# Fitting a nanobody to a bacterial DUF3892 protein

This site on a bacterial DUF3892 domain-containing protein poses a mixed chemical problem: tryptophans and aliphatic side chains lie among carboxylates and lysines. A nanobody covering it has to displace water from the nonpolar surface while leaving each nearby charge solvated or paired. All structures and binding changes here are computed, and none has been confirmed experimentally.

Target sequence: MDLRVTCIKKNNSQLAHERIQFIGGVDAEGVRWKISVEEAIEGIAVGKWRFYAHVGGHPFWLVVAVSSLGQKYLKTDHDGEQPVNLLSLRECPPEK

Starting nanobody: EVQLLESGGGEVQPGGSLRLSCAASGFTFRHARMSWYRQAPGKQREWVSTIILFSWTKYAESVKGRFTISRDNAKNTLYLQMSSLRAEDTAVYYCAKGIESEDSLEESAFDYWGQGTLVTVKP

Co-folded model of the target and the binder:
């Protein structure tokens, strides 16, 4: 299943690859969804879903990367080592 | 207001099957994190199974292959299909709704709980 990511939830970490806590979007019926980065990575690894985002009007896949410290994180396939394009997405709305 | 109402508990012989239902209202059900927990007499409540967005399911090792969590978004109902039941499955089973920004299996990550339904598997 391919899911469009339209928002992220960030923390205040000084490490860019740790800053993204959640990714989120809206399904075809207009219902919001949100998932932690850890669960998103797990779902990619088991083939449950793929995520993509639009940055500058262009679609990019989200991929799993590994930091120099061995930590898994998400970035777009257009990002260098730091997830700059993924970090440019707007903050997810609060819960209803 | 959020309401969770479990049903379907009862007595069953070892090896038998039951299906539990949890009728949900008062929130957007479609992608809500929903879990089943159970509590045997004198024991701490333990996690059984969780369903999250787009019907991704997770199971405790003790029930994997025997229990199936599912939901019907049209009926706002969560299910637990239990098969190959054993005496150790005897417990009160609870339906729980997760806090949207939480991905923990700790009880504190769930903000609403049903009253529970008793499942008794005869020895």
């Amino acid at each position: 299943m391919d899911l469009r990511v339209t928002c992220i939830k960030k923390n205040n970490s000084q490490l860019a690859h740790e800053r993204i806590q959640f990714i989120g979007g809206v399904d075809a019926e207009g219902v919001r969804w949100k998932i932690s980065v850890e669960e998103a990575i797990e779902g990619i690894a088991v083939g449950k879903w793929r995520f993509y985002a639009h940055v500058g009007g262009h679609p990019f896949w989200l991929v799993v990367a590994v930091s120099s410290l061995g930590q898994k994180y998400l970035k777009t396939d257009h990002d260098g080592e730091q997830p700059v394009n993924l970090l440019s997405l707007r903050e997810c709305p609060p819960e209803k | 207001e959020v309401q969770l109402l479990e049903s379907g508990g009862g007595e069953v012989q070892p090896g038998g099957s039951l299906r539990l239902s949890c009728a949900a209202s008062g929130f957007t059900f479609r992608h809500a994190r929903m879990s089943w927990y159970r509590q045997a007499p004198g024991k701490q409540r333990e996690w059984v199974s969780t369903i999250i967005l787009f019907s991704w399911t997770k199971y405790a090792e003790s029930v994997k292959g025997r229990f199936t969590i599912s939901r019907d978004n049209a009926k706002n109902t969560l299910y637990l299909q239990m098969s190959s039941l054993r005496a150790e499955d005897t417990a009160v089973y609870y339906c729980a709704k997760g806090i949207e920004s939480e991905d923990s299996l700790e009880e504190s990550a769930f903000d609403y709980w049903g009253q529970g339904t008793l499942v008794t598997v005869k020895p």

Numbering is sequential along each chain, not an antibody scheme, and mutations are always in the binder. Each candidate is built on and compared with the reference, the best design so far.

## 1. Arg33 to Ile, Phe54 to Val

Arg33 in CDR1 forms a salt bridge with target Glu39, while Phe54 in CDR2 nestles among target Met1, Leu3, Asp27, Trp33 and Trp49. Replacing both is predicted to be damaging. No reliable pose emerges; the lost charge, the lost ring or both could be responsible.

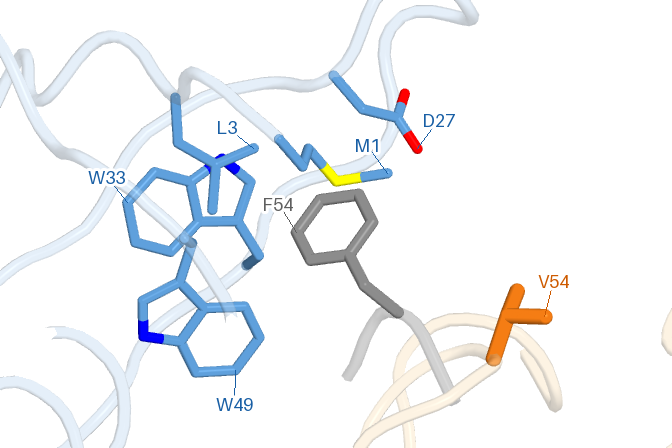
Phe54 to Val, overlaid on the earlier pose near target Met1, Leu3, Trp33 and Trp49, with the old side chain gray, the new orange and target residues blue. These views use one predicted model apiece and draw its polar contacts as dashes; a bond that most other predictions lack is treated as absent in the text.

## 2. Ser101 to Asp, Glu102 to Ser

In CDR3, Ser101 makes a backbone hydrogen bond to target Glu95, and Glu102 only grazes target Phe22. The pair is predicted to be advantageous and enters the reference. Asp101 bridges to target Lys9 and Lys34 and rests against Phe22, while Ser102 stays peripheral. Binder Glu100 also gains a hydrogen bond to the backbone of target Glu95. Placing a carboxylate between lysines is a plausible explanation, though the mutations are not separated here.

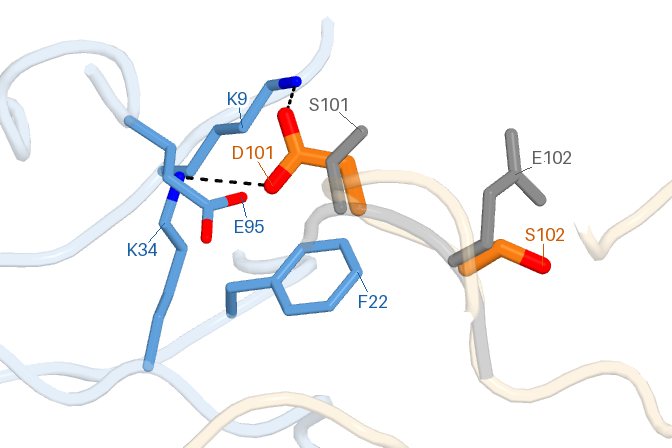
Ser101 to Asp and Glu102 to Ser, with target Lys9, Phe22, Lys34 and Glu95.

## 3. Phe54 to Ile, Glu100 to Asp

Phe54 covers the patch around target Leu3 and Trp33; Glu100 pairs with target Lys34, close to the like-charged Glu95. This candidate is predicted to be severely damaging and cannot be placed with confidence. A branched isoleucine may fit poorly where a flat ring lay, and the shorter aspartate may fall short of the lysine.

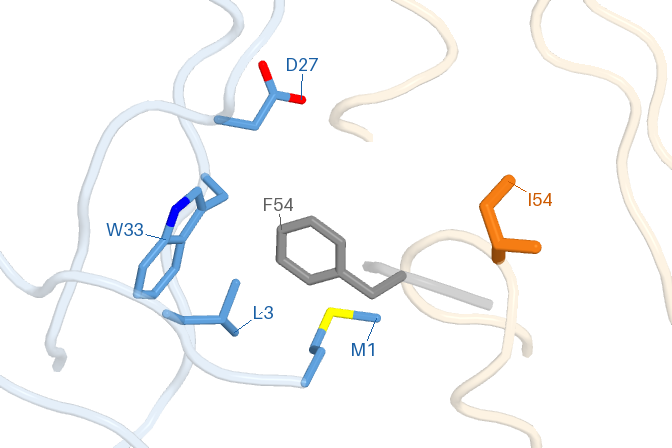
Phe54 to Ile, overlaid on the earlier pose, with target Met1, Leu3, Asp27 and Trp33.

## 4. His31 to Phe

His31 in CDR1 hydrogen-bonds to target Asp27 and leans on Val31 and Trp33. On its own, this mutation is predicted to be highly damaging, leaving no dependable pose. Phenylalanine keeps a ring but lacks the polar nitrogens, which suggests that the target carboxylate needs a well-placed partner.

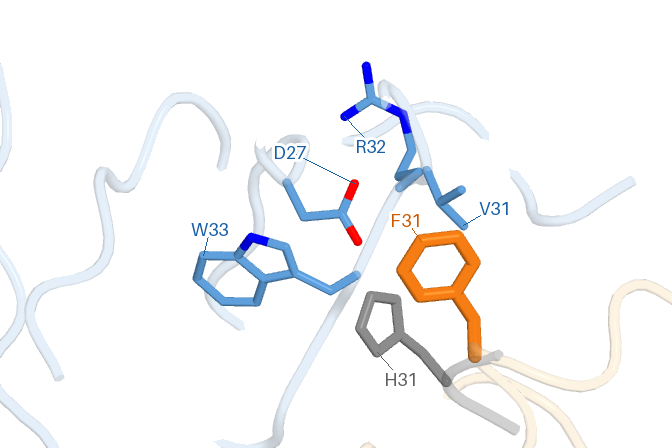
His31 to Phe, with target Asp27, Val31, Arg32 and Trp33.

## 5. Phe54 to Leu, Trp56 to Thr

Phe54 sits against the target's strands, and its CDR2 neighbour Trp56 spans target Glu39, Glu42 and Gly43 on the helix, plus Lys48 and Trp49. The predicted effect is severely damaging. There is no trustworthy complex to inspect, but removing both aromatics probably strips away much of the buried surface.

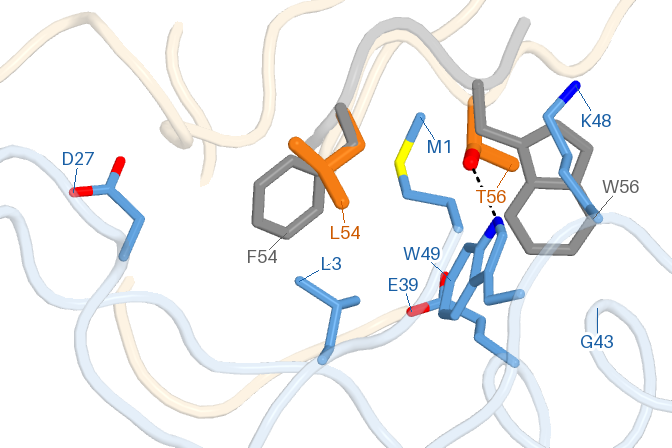
Phe54 to Leu and Trp56 to Thr, with target Leu3, Glu39, Gly43 and Trp49.

## 6. Trp56 to Tyr, Ser102 to Glu

Trp56 lies along the target helix, whereas Ser102 merely brushes target Phe22. Together these mutations are predicted to be damaging. Tyr56 hydrogen-bonds to target Glu42 and still meets Trp49, but gives up Glu39, Gly43 and Lys48. The new bond may not repay that lost packing, although the restored Glu102 could also contribute.

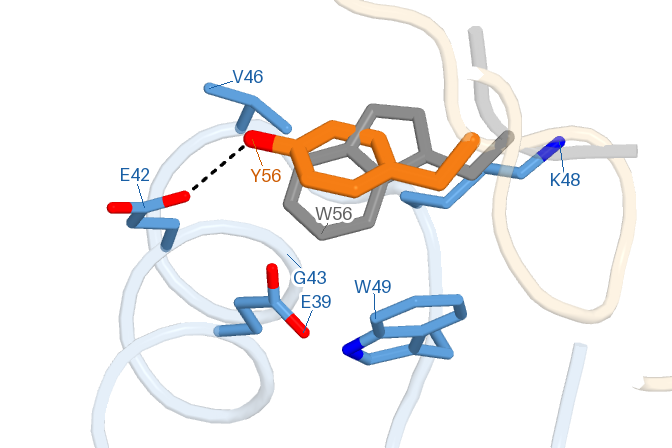
Trp56 to Tyr, with target Glu39, Glu42, Gly43, Lys48 and Trp49.

## 7. His31 to Tyr, Asp101 to Glu

His31 partners target Asp27, and Asp101 holds target Lys9 and Lys34. Enlarging both is predicted to be damaging, and the pose becomes uncertain. Tyrosine can still donate a hydrogen bond and glutamate keeps the charge, so the trouble is probably one of reach or geometry, at either site.

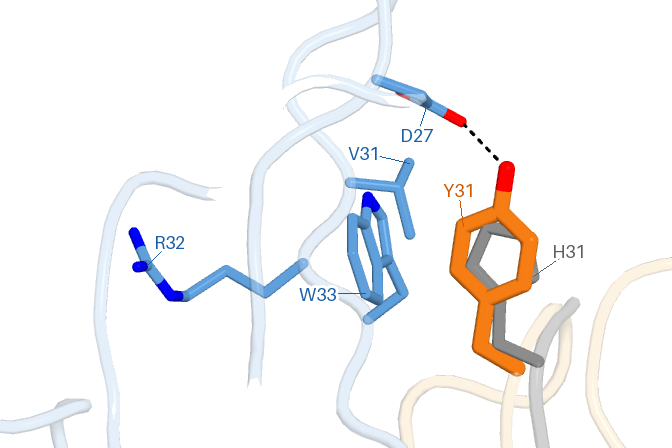
His31 to Tyr, with target Asp27, Val31, Arg32 and Trp33.

## 8. Leu53 to Ala, Glu100 to Thr

Leu53 in CDR2 touches target Ile35 and Trp49. Glu100 engages target Lys34 and the Glu95 backbone, but lies near the Glu95 carboxylate. The combination is predicted to be advantageous, and both mutations are kept. Ala53 hardly reaches the target, Thr100 rests on target Glu95, and binder Ile52 and Lys58 settle against target Glu39. Relief of repulsion or easier seating of CDR2 might outweigh the lost contacts, which include the bridge from Lys58 to target Glu42.

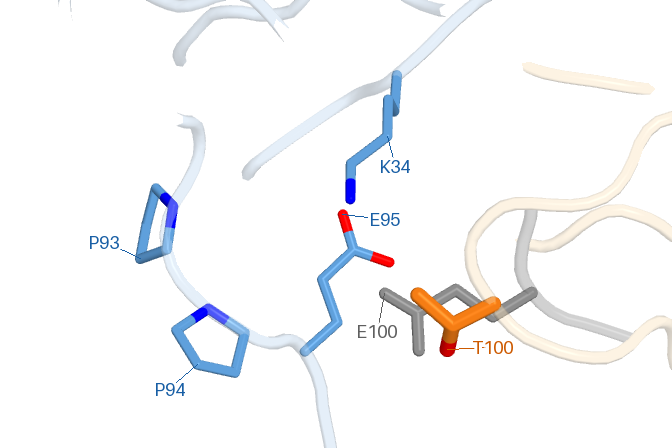
Glu100 to Thr, with target Lys34, Pro93, Pro94 and Glu95.

## 9. Trp56 to Phe

In the current reference, Trp56 contacts target Glu42, Gly43 and Lys48. Phenylalanine is predicted to be advantageous and is carried forward. It retains those neighbours and adds target Trp49. Glycine leaves the helix surface open, and a compact, wholly nonpolar ring seems to fit there better than the indole.

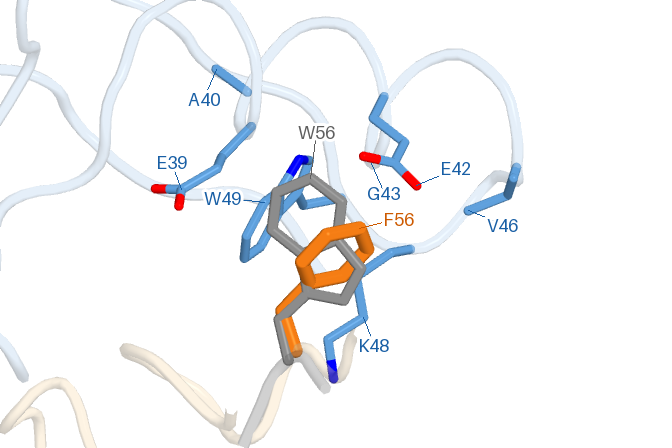
Trp56 to Phe, with target Glu42, Gly43, Lys48 and Trp49.

## 10. Phe54 to Gly, Asp103 to Pro

Phe54 fills the patch beside target Trp33 and Trp49, while Asp103 in CDR3 hydrogen-bonds to target Ser36. The change is predicted to be very damaging. The nanobody adopts a different pose, with Gly54 making no lasting contact and Pro103 meeting target Tyr52, Pro59 and Trp61. Those contacts probably reflect loss of the original fit, since both mutations remove interactions and alter backbone flexibility.

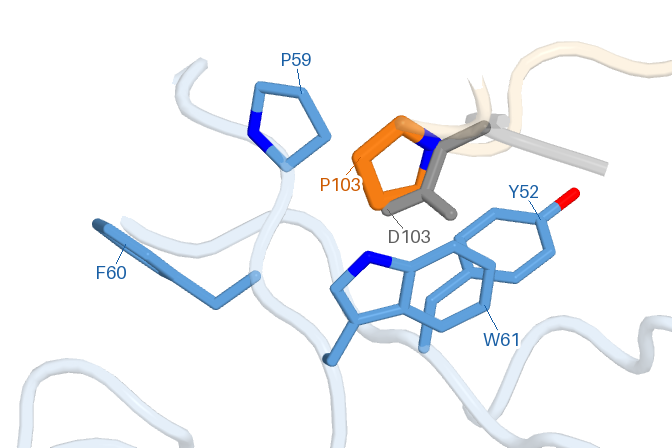
Asp103 to Pro, with the old binder overlaid on the new pose near target Tyr52, Pro59 and Trp61.

## 11. Ile52 to Phe

Ile52 in CDR2 is tucked against target Ile35 and Glu39. A ring here is predicted to be strongly damaging, and no convincing pose remains. Since both residues are hydrophobic, the likely problem is too much bulk or the wrong shape.

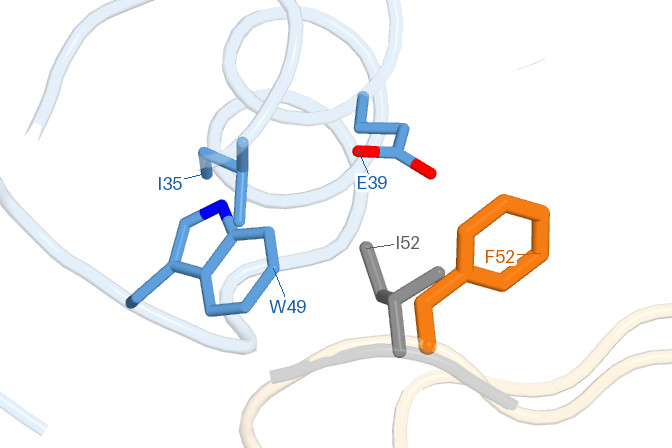
Ile52 to Phe, with target Ile35, Glu39 and Trp49.

## 12. Phe56 to Arg

Phe56 lies across target Glu42, Gly43, Lys48 and Trp49. Arginine is predicted to be damaging. It gains a salt bridge to target Glu42 and keeps Trp49, but leaves Gly43 and Lys48. Binder Ile52 also loses target Ile35, and Phe54 its backbone hydrogen bond to target Lys48. The ion pair apparently cannot compensate for a loosened CDR2.

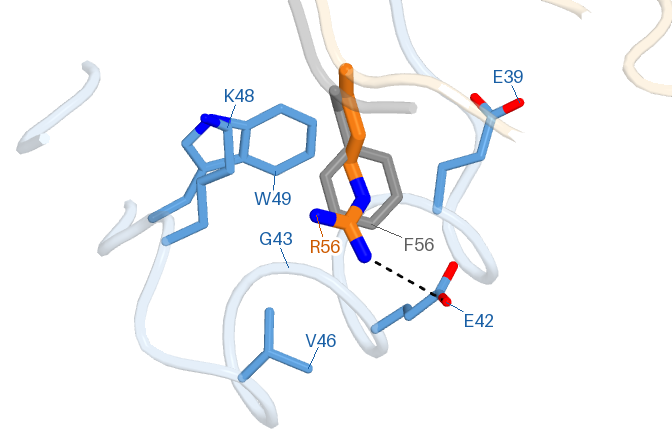
Phe56 to Arg, with target Glu42, Gly43, Lys48 and Trp49.

## 13. Arg33 to Tyr, Asp103 to Asn

Arg33 pairs with target Glu39; Asp103 bonds to target Ser36, close to the acidic Glu38 and Glu39. Neutralizing both is predicted to be severely damaging, with no reliable placement. Asparagine should ease the local repulsion, so suspicion falls on the missing arginine, although neither mutation is tested alone.

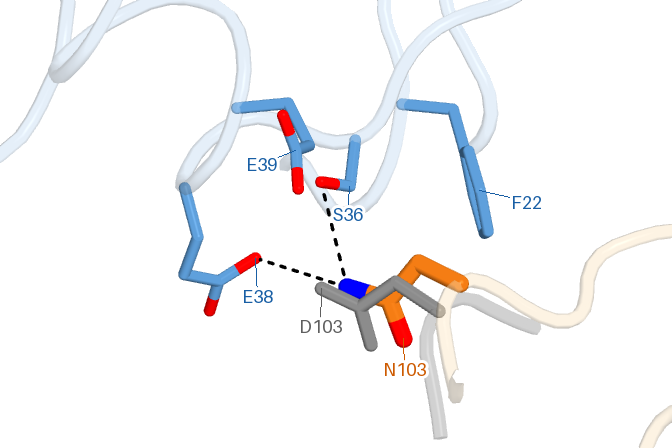
Asp103 to Asn, with target Phe22, Ser36, Glu38 and Glu39.

## 14. Phe54 to Thr, Thr100 to Glu

Phe54 contacts target Trp33, Trp49 and their neighbours, and Thr100 touches target Glu95. This pairing is predicted to be highly damaging, and the complex is poorly defined. Earlier references accommodate Glu100, which makes the small, polar threonine on a nonpolar patch the likelier cause.

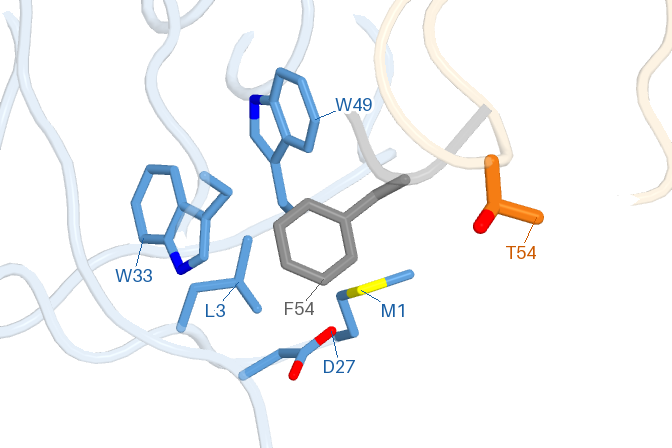
Phe54 to Thr, overlaid on the earlier pose, with target Met1, Leu3, Trp33 and Trp49.

## 15. Asp101 to Tyr, Ser102 to Tyr

Asp101 now bridges to target Lys34 and lies against Lys9, while Ser102 skims target Phe22. The tyrosines are predicted to be very damaging. No secure pose is found; the loop loses a complementary charge and may also be too crowded.

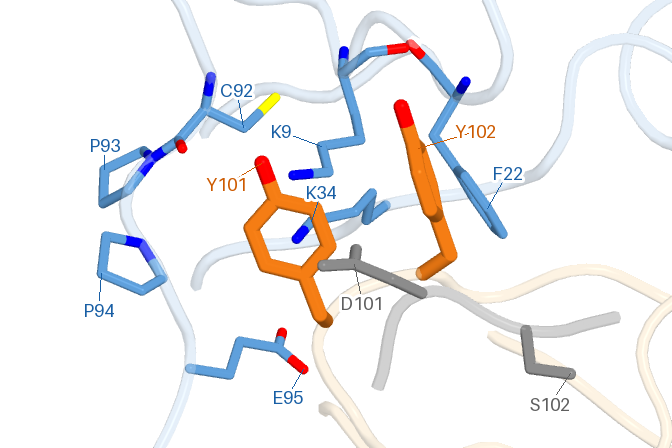
Asp101 to Tyr and Ser102 to Tyr, overlaid on the earlier pose, with target Lys9, Phe22 and Lys34.

## 16. Arg30 to Leu, Thr100 to His

Arg30 in CDR1 pairs with target Asp27 and lies over Val31; Thr100 abuts target Glu95. A severely damaging effect is predicted, without a credible pose. Leucine cannot replace the ion pair, and histidine may fit awkwardly, but their shares are unresolved.

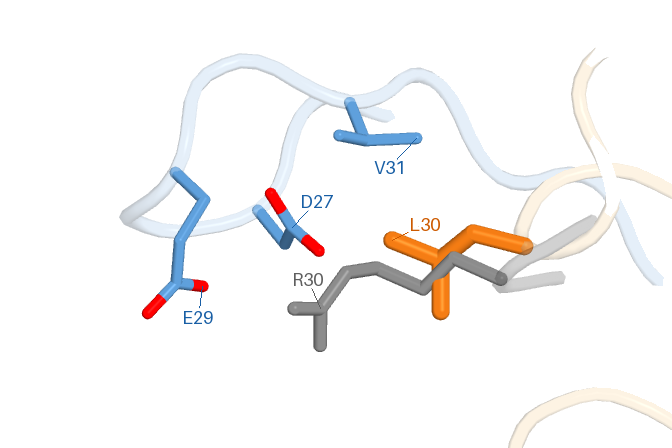
Arg30 to Leu, overlaid on the earlier pose, with target Asp27, Glu29 and Val31.

## 17. Phe56 to Val

Phe56 reaches from target Lys48 and Trp49 to the helix at Glu42 and Gly43. Shortening it is predicted to be damaging. Val56 keeps the former pair but misses the helix. As with arginine, binder Ile52 parts from target Ile35 and Phe54 loses its backbone hydrogen bond, suggesting that the ring helps seat the whole loop.

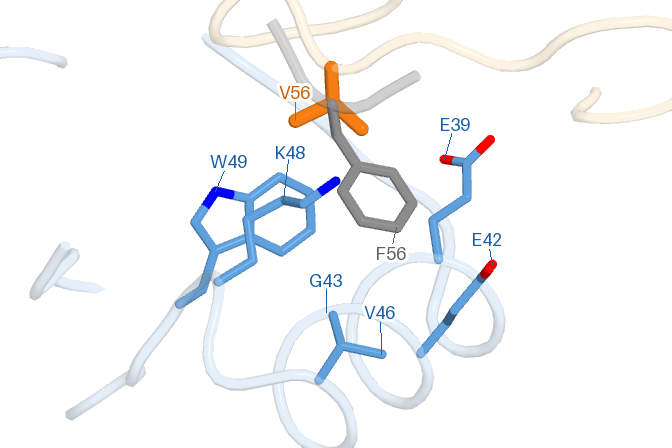
Phe56 to Val, with target Glu42, Gly43, Lys48 and Trp49.

## 18. Ser55 to Asp, Thr100 to Glu

Ser55 in CDR2 makes only glancing contact with target Lys48, and Thr100 sits against target Glu95. This candidate is predicted to be advantageous and becomes the reference. Glu100 recovers the bridge to target Lys34 and the hydrogen bond to the Glu95 backbone, and also touches Pro94, while binder Arg30 loses its bridge to target Asp27.

Asp55 remains marginal, though it may attract the lysine from a distance. Position 100 has now changed in both directions in favored candidates, each time alongside another mutation, so glutamate and threonine cannot be ranked on their own.

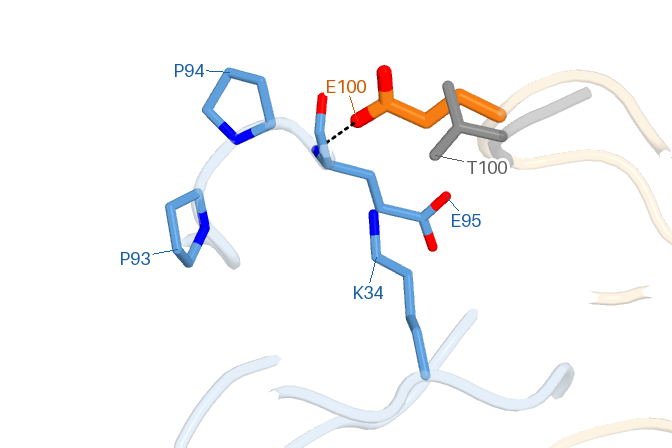
Thr100 to Glu, with target Lys34, Pro93, Pro94 and Glu95.

## 19. Arg30 to Gly, Ser102 to Asp

Arg30 here pairs with target Glu29 and covers Val31, whereas Ser102 scarcely meets target Phe22. The mutations are predicted to be strongly damaging, and the pose is unresolved. Glycine removes both charge and packing, a plausible cause, though another acid in an already acidic CDR3 may add to the cost.

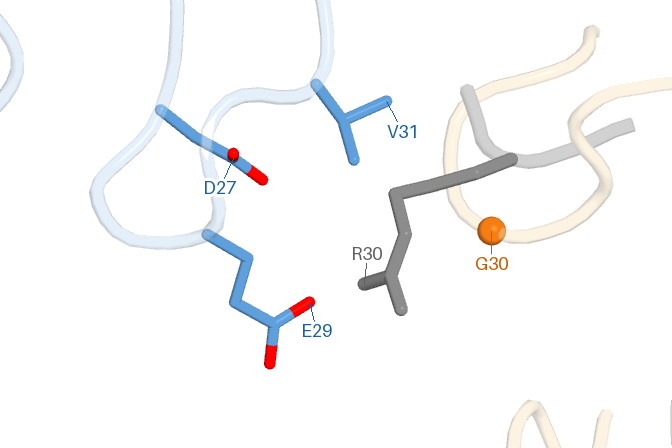
Arg30 to Gly, with target Asp27, Glu29 and Val31.

## The resulting interface

Candidate 18 is the best overall, and its predicted binding is far better than that of the start. It carries Leu53 to Ala, Ser55 to Asp, Trp56 to Phe, Ser101 to Asp and Glu102 to Ser, and its interface is modelled with confidence.

Final nanobody: EVQLLESGGGEVQPGGSLRLSCAASGFTFRHARMSWYRQAPGKQREWVSTIIAFDFTKYAESVKGRFTISRDNAKNTLYLQMSSLRAEDTAVYYCAKGIEDSDSLEESAFDYWGQGTLVTVKP

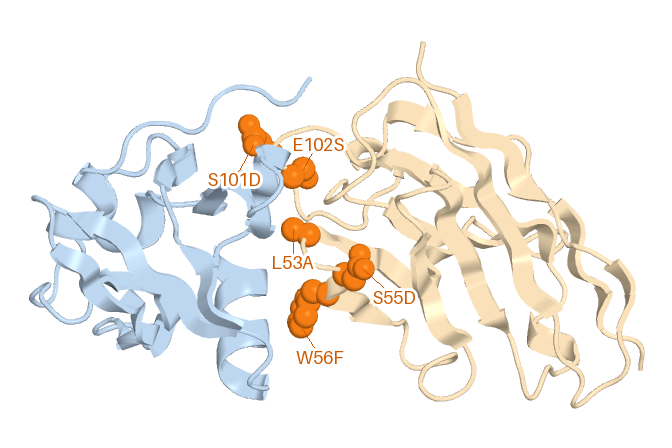
The final complex, with the target pale blue, the binder pale orange and side chains that differ from the start as orange spheres.

The predictions favor a closely fitted, nonpolar CDR2 core. Phe54 covers the patch around target Trp33 and Trp49, and every candidate replacing it fares worse, though always with a second mutation. Single mutations give firmer evidence nearby: position 56 prefers phenylalanine to tryptophan, arginine or valine, and position 52 prefers isoleucine to phenylalanine.

Around that core, the favored binder answers the target's charges. Arg30, His31 and Arg33 face target Glu29, Asp27 and Glu39 respectively, and binder Lys58 also reaches that last glutamate. In CDR3, Asp101 meets target Lys9 and Lys34, Glu100 shares Lys34, and Asp103 bonds to target Ser36. Threonine is also compatible with position 100, and small residues at 53 and 102 accompany predicted gains.

The predictions argue against shrinking the phenyl rings, enlarging His31 or Ile52, crowding CDR3 with aromatics or removing the CDR1 arginines. At position 56, they favor keeping the ring's packing over trading it for a new polar contact.